# A nanobody against an acidic, glycine-rich surface of a VOC family protein

Acidic side chains are well solvated, and glycine-rich loops offer little but backbone to hold. A binder facing both must repay the cost of displacing water while finding enough shape to grip. This site on a VOC family protein from Actinomycetota poses that problem, with a tryptophan set among the glycines.

Target sequence: MVSFIKSVTFDCREPLRVAAFWAEALGSNVDEDSTPNRAWVEAAGWGGPSLWFIRVPEGKVAKNRQHFDLRPTSNAAEEVRRLVALGARVIQEGGGLVVMADPEGNEFCVE

Starting nanobody: QVQLVEYGGGSVQAGGYLRLSCVASGSNFRKNRFGWYRQAPGKERELVASINSGGRPNYADSVKGRFTISRDNAKNTVYLQMNSLKPEDTAVYYCAARSVFDPLFVYWGQGTQVTVSS

Folding the sequences together gives this model.
Amino acid sequence: MVSFIKSVTFDCREPLRVAAFWAEALGSNVDEDSTPNRAWVEAAGWGGPSLWFIRVPEGKVAKNRQHFDLRPTSNAAEEVRRLVALGARVIQEGGGLVVMADPEGNEFCVE
Amino acid sequence: QVQLVEYGGGSVQAGGYLRLSCVASGSNFRKNRFGWYRQAPGKERELVASINSGGRPNYADSVKGRFTISRDNAKNTVYLQMNSLKPEDTAVYYCAARSVFDPLFVYWGQGTQVTVSS
Repeated sequence: MVSFIKSVTFDCREPLRVAAFWAEALGSNVDEDSTPNRAWVEAAGWGGPSLWFIRVPEGKVAKNRQHFDLRPTSNAAEEVRRLVALGARVIQEGGGLVVMADPEGNEFCVE
Repeated sequence: QVQLVEYGGGSVQAGGYLRLSCVASGSNFRKNRFGWYRQAPGKERELVASINSGGRPNYADSVKGRFTISRDNAKNTVYLQMNSLKPEDTAVYYCAARSVFDPLFVYWGQGTQVTVSS
């Protein structure tokens, strides 16, 4: 028996704001027991890891060395627009993918 | 430990409908995800629908538009409304539960038979 990824944790300045973004992005919900200092988003659907968001005083100072790759269900350009409306921004486009940032600048790809 | 009991299986003509219930006990219902699996004779068990703790559903392509999963947290019950039934929907249907916090283990019901005749 081997380990599995149970959850992914984000250090954040505003856990509830970042959690709200990822909940809507992934079609899930912010857990009702979340607080301004600690929030979490359950795995969407049946499987996958939950996301945890822990308040820290420092901001992001460098590019992250890990990121998610999101797969749009049908139309990548429409998905990018939806994510921007939720609070993401586009960093770079090209090569069949779009690099985006969440509300606190955490990079992820849409491909 | 979660205990799950399915109700509502039976025989129906093609084009008919059935509603399955899954009553859960022995754990915090609100902190579980639930799914309906089915297994036809000689086939692997397959997930047909799931619902997260917030009530958001997901469906296999073979049942989209015909099946609806829902949950009632006050009654500790998960439902599967099955409309426009086809003979290929014939299977034993199993309710499954998985903790939102610790998804390693899946808890299973004993199953209920659904038979759809031509």

All structures and outcomes here are computed predictions, not measurements. Numbering runs sequentially along each chain rather than following an antibody scheme. Each step swaps nanobody residues in the reference, the best design so far.

## CDR2 and CDR1 at the acidic strip and tryptophan loop

The first step is S53Q, in CDR2, where the serine hydrogen-bonds to target E42 through both backbone and side chain. The swap is predicted to be damaging. No reliable bound arrangement emerges, perhaps because glutamine is too long for this close polar contact.

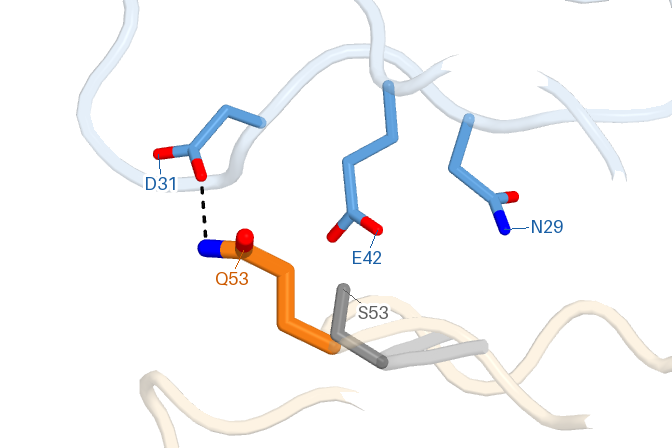
S53Q near target N29, D31 and E42, with the old side chain gray, the new one orange and target residues blue. Here and below, any dashes link polar atoms that lie close in one sampled model; the description keeps to bonds found in a majority of the models.

R33I replaces a CDR1 arginine that lies against target W46 and hydrogen-bonds to its backbone. It comes out behind in the prediction and is not kept. The complex is too uncertain to interpret, though this version of the interface may depend on a bond that isoleucine cannot make.

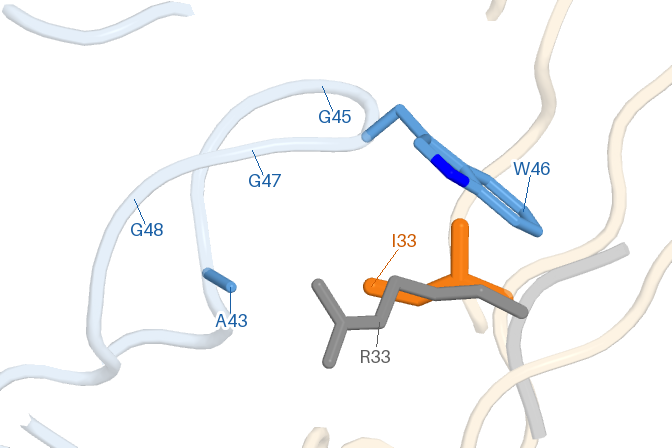
R33I beside target A43 and G45 through G48.

## CDR3 and the edges of the site

V106T alters a CDR3 valine that only grazes target W46. The swap is predicted to be advantageous and enters the reference. Threonine hardly touches W46 either, but nanobody V100 gains a backbone-to-backbone hydrogen bond with target A43, and D102 meets target K6, while P103 leaves target F4. The benefit may come from CDR3 settling differently.

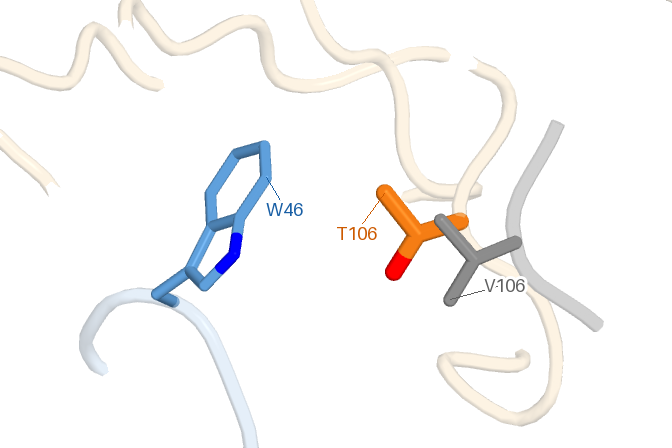
V106T beside target W46.

The next step combines G54R+N58E+P103Q+L104I. In CDR2, G54 brushes target N29 and E42, and N58 has no lasting contact. In CDR3, P103 skims target F4 and G48, while L104 rests on F4. The combination comes out ahead in the prediction and is carried forward whole.

R54 now lies on target N29 and bonds to the V30 backbone, while E58 stays peripheral. Q103 contacts target G48 and P49, and I104 contacts K6. Longer side chains plausibly extend the interface at both ends, but this step cannot apportion the credit.

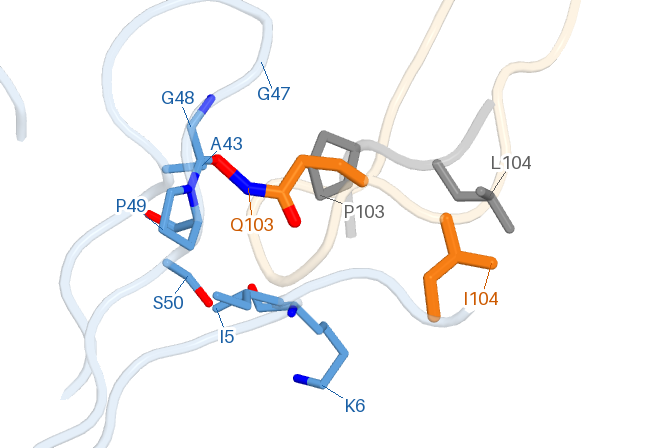
P103Q+L104I near target K6, A43 and G47 through S50.

F105K changes a CDR3 phenylalanine with no persistent target contact. It is predicted to be strongly advantageous and joins the reference. The lysine makes no steady contact either. Elsewhere, nanobody R30 pairs with target E42, R33 reaches A43 and N52 bonds to the G27 backbone, while R33, N52 and S53 each give up a contact with E42. An altered loop shape or attraction to the acidic surface could contribute, but the contacts do not explain a gain this large.

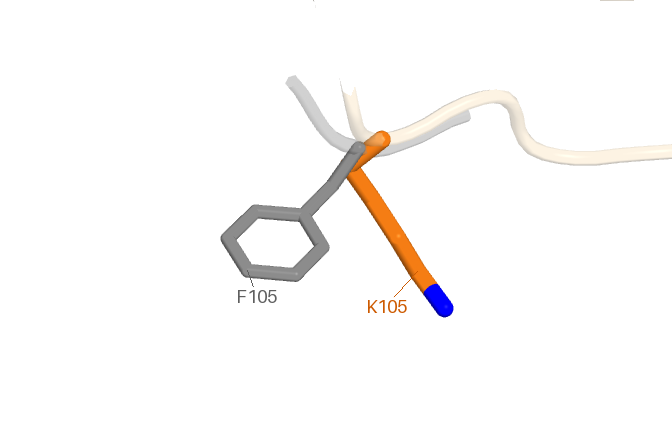
F105K, with no target residue close enough to be drawn.

## CDR1 and CDR3 around the central loop

In R33I+S99D, the arginine being replaced touches target A43 and W46 and bonds to the backbone of G45 and W46. S99, in CDR3, has no regular partner. The pair comes out ahead in the prediction and becomes part of the reference.

I33 fits against target G45 and W46, and D99 stays clear of the target. Nanobody K31 gains salt bridges to target E32 and E42 as R30 loses E42, and R56 bonds to the target's A44 backbone. Since R33I alone fares poorly earlier, its value seems to depend on context, supplied by D99, the intervening swaps or both.

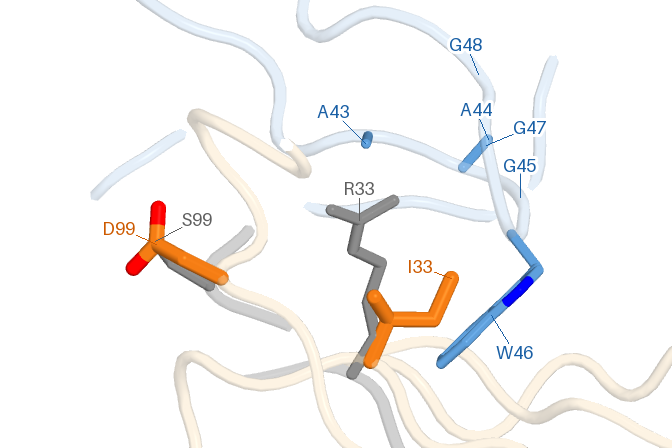
R33I+S99D beside the target loop from A43 to G48.

V100F enlarges a CDR3 valine that sits on target E42 and shares a backbone hydrogen bond with A43. The prediction puts it far behind. Phenylalanine spreads over target A43, W46, G47 and G48, and its backbone bonds to K6. However, the A43 bond disappears, as do the links from nanobody K31 to target E42 and from R56 to A44. The ring probably finds room by displacing the loops.

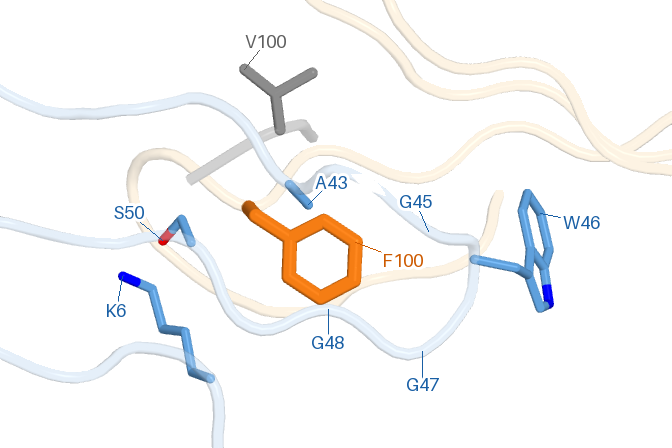
V100F near target K6, A43 and W46 through G48, with the old binder laid onto the new pose.

## The acidic strip

K31V removes a CDR1 lysine that forms salt bridges with target D31, E32 and E42. This is predicted to be severely damaging. Valine holds no target contact, and although nanobody R30 picks up D31 and N32 bonds to E42, these apparently cannot replace a positive charge set within the carboxylate cluster.

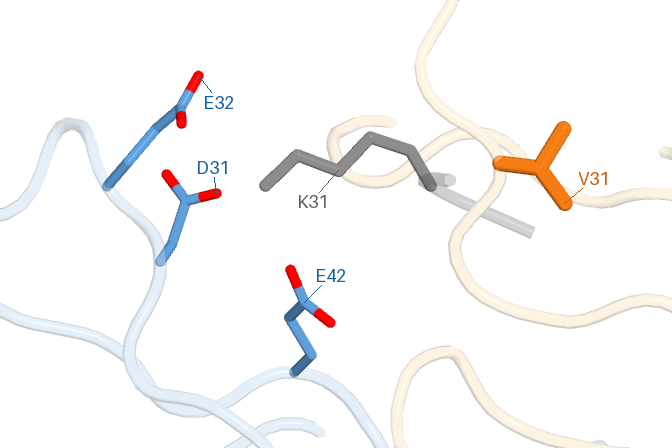
K31V facing target D31, E32 and E42.

R54K exchanges one cation for another in CDR2. By now the arginine pairs with target E24, lies along G27, S28 and N29, and bonds to the S28 backbone. The swap is predicted to be tolerated, with essentially no change, so the reference keeps arginine. Lysine preserves the salt bridge, the backbone bond and most of the packing, suggesting that reach and charge matter more than the guanidinium group itself.

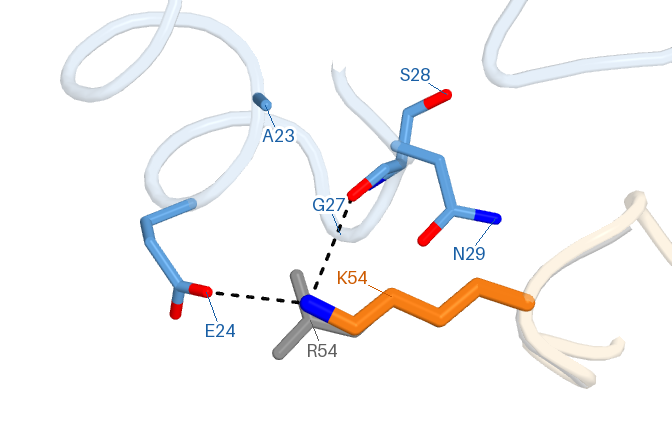
R54K near target A23, E24, G27, S28 and N29.

## The target's exposed backbone

Q103W replaces a CDR3 glutamine that rests on target G47 and hydrogen-bonds to the backbone of G45, G47 and G48. It falls far behind in the prediction. Tryptophan covers target F4, K6, G47, G48 and P49 but makes none of those bonds, and nanobody D102 loses target K6. Broad packing seems a poor substitute for an amide that can both donate and accept hydrogen bonds.

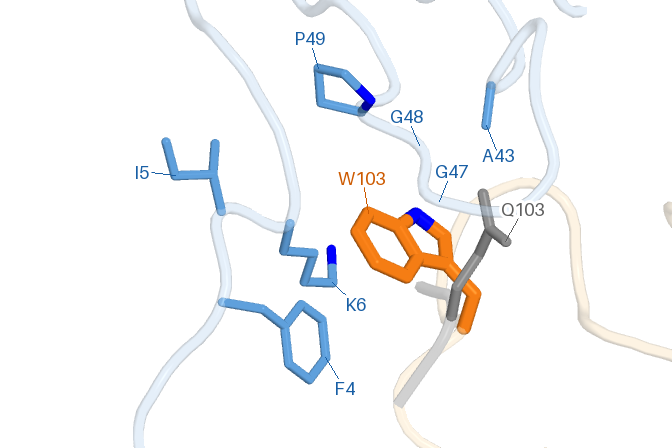
Q103W among target F4, K6 and G47 through P49.

N52S shortens a CDR2 asparagine that touches target A44 and bonds to the backbone of G27 and A44. The swap is predicted to be damaging. Serine only brushes those residues, and target E42 trades nanobody K31 for R30. The hydroxyl is probably too short to bridge the two target loops.

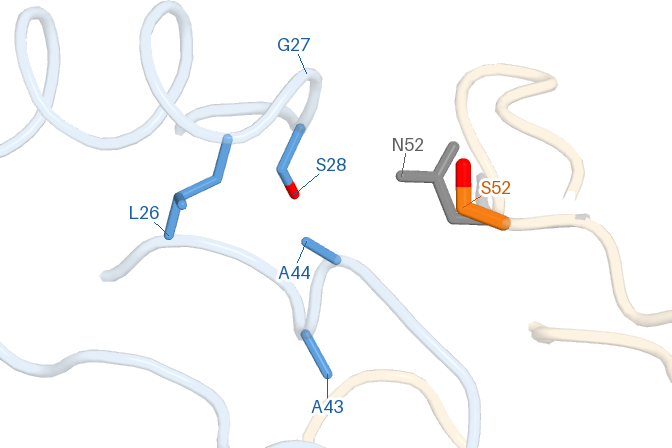
N52S between target G27 and A44.

R54G+E58Q+V100A+Q103H spans CDR2 and CDR3. Beforehand, R54 engages target E24 and G27 through N29, E58 skims G45 and W46, V100 holds E42 and A43, and Q103 bonds along the glycine-rich backbone. Together the swaps are predicted to be heavily damaging.

G54 has only a backbone bond to target N29, and Q58 remains marginal. A100 keeps target E42 but loses the A43 bond, while H103 bonds to the backbone of W46 and G48. Nanobody K31 also exchanges target E32 and E42 for D33. The damage may be cumulative, and no single swap can be blamed from this step.

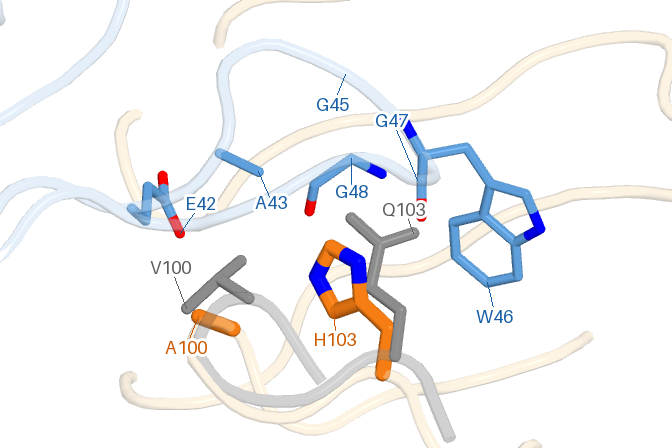
Q103H and V100A near target E42, A43 and G45 through G48.

R54G alone removes the side chain that pairs with target E24 and follows G27 through N29. It comes out behind in the prediction, though by less than the combined swaps. Glycine barely reaches target N29. With lysine tolerated here, the result supports a role for a long cation, and implies that the other swaps add to the preceding loss.

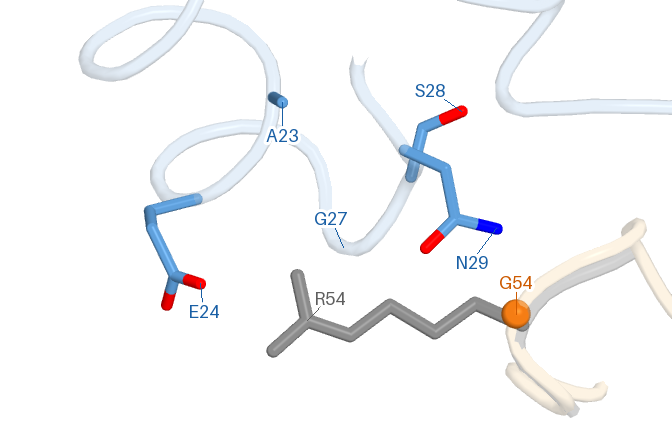
R54G near target E24, G27, S28 and N29.

## The tryptophan pocket and its CDR3 rim

G35L adds a side chain where a CDR1 glycine lies just within reach of target W46. The prediction places it far behind. No dependable complex is obtained, so the cause is uncertain, but leucine may occupy space that the indole ring needs.

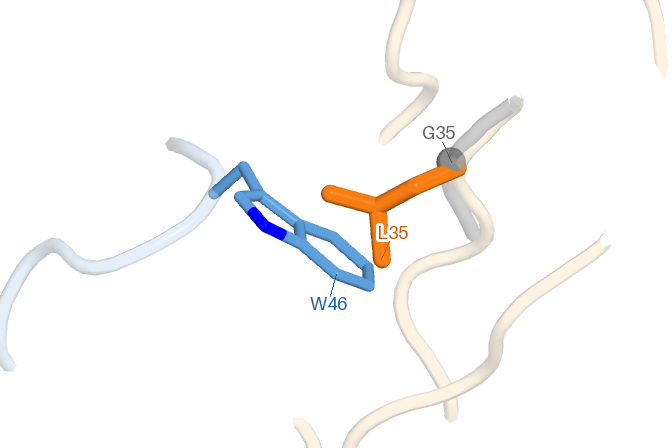
G35L beside target W46, with the variant laid onto the earlier design's pose.

R98M replaces a CDR3 arginine that lies against target W46. It is predicted to be strongly damaging. The model cannot place this variant with confidence. Methionine keeps a long, flexible chain, so the loss may reflect the missing charge, which can favor contact with an aromatic ring or help organize CDR3.

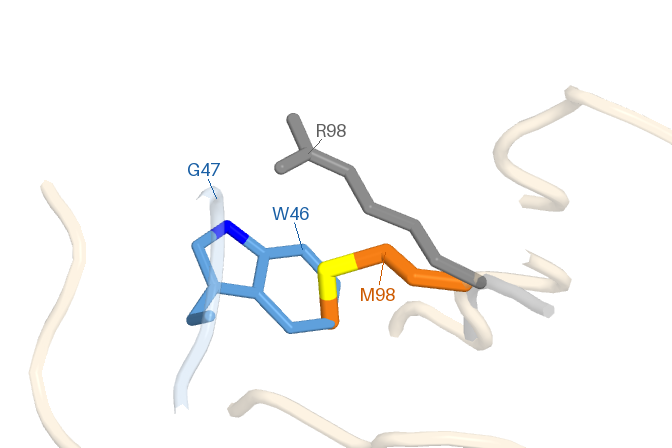
R98M near target W46 and G47, with the variant laid onto the earlier design's pose.

D102Y changes a CDR3 aspartate in contact with target K6. It comes out far behind in the prediction. Tyrosine only grazes target F4 and K6, and neighboring Q103 loses its bonds to the target's G45 and G47 backbone. A small acid probably suits the nearby lysine and the local loop shape better.

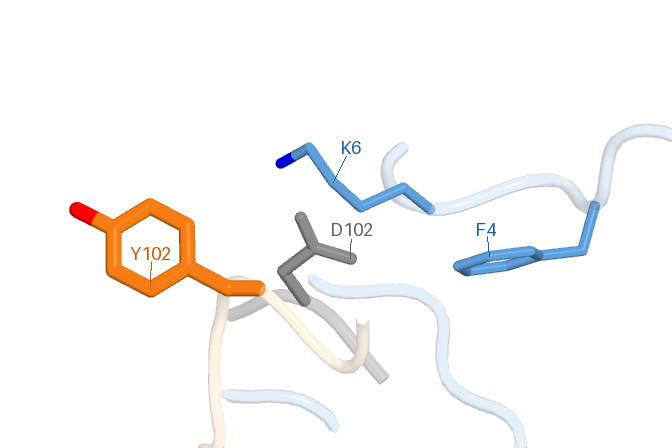
D102Y near target F4 and K6.

## What the site asks of a binder

The best design is the reference established by R33I+S99D. It carries R33I+G54R+N58E+S99D+P103Q+L104I+F105K+V106T and comes out far ahead of the start in the prediction, with a confidently modelled interface.

Final nanobody: QVQLVEYGGGSVQAGGYLRLSCVASGSNFRKNIFGWYRQAPGKERELVASINSRGRPEYADSVKGRFTISRDNAKNTVYLQMNSLKPEDTAVYYCAARDVFDQIKTYWGQGTQVTVSS

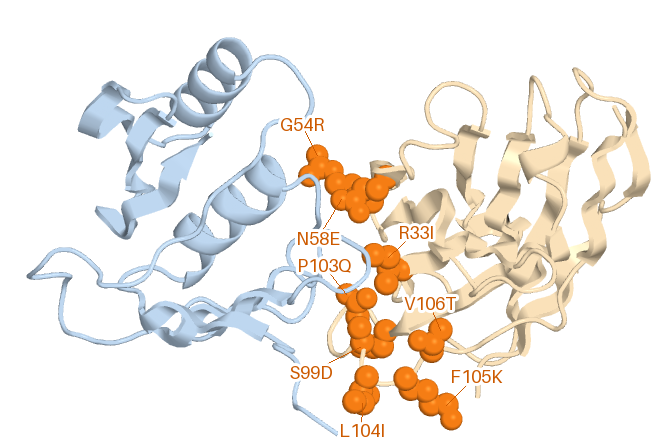
The final complex, with the target pale blue, the binder pale orange and side chains that differ from the start as orange spheres.

The predictions favor a pocket around target W46, lined by nanobody I33, Y37, L47, S50, A96, R98 and T106, with G35 left small and R98 kept as arginine. They favor cations facing the target's acids: lysine at nanobody position 31 for D31, E32 and E42, and arginine or lysine at 54 for E24. For the target's exposed backbone, they favor the amides of nanobody N52 and Q103 and the main chain of V100, with a compact serine at 53 beside target N29 and E42.

Away from direct contact, the predictions prefer lysine to phenylalanine at nanobody position 105, for reasons that remain unclear. They disfavor removing the key cations, shortening N52, or introducing large aromatic side chains at 100, 102 and 103, where extra bulk comes at the expense of well-placed polar bonds.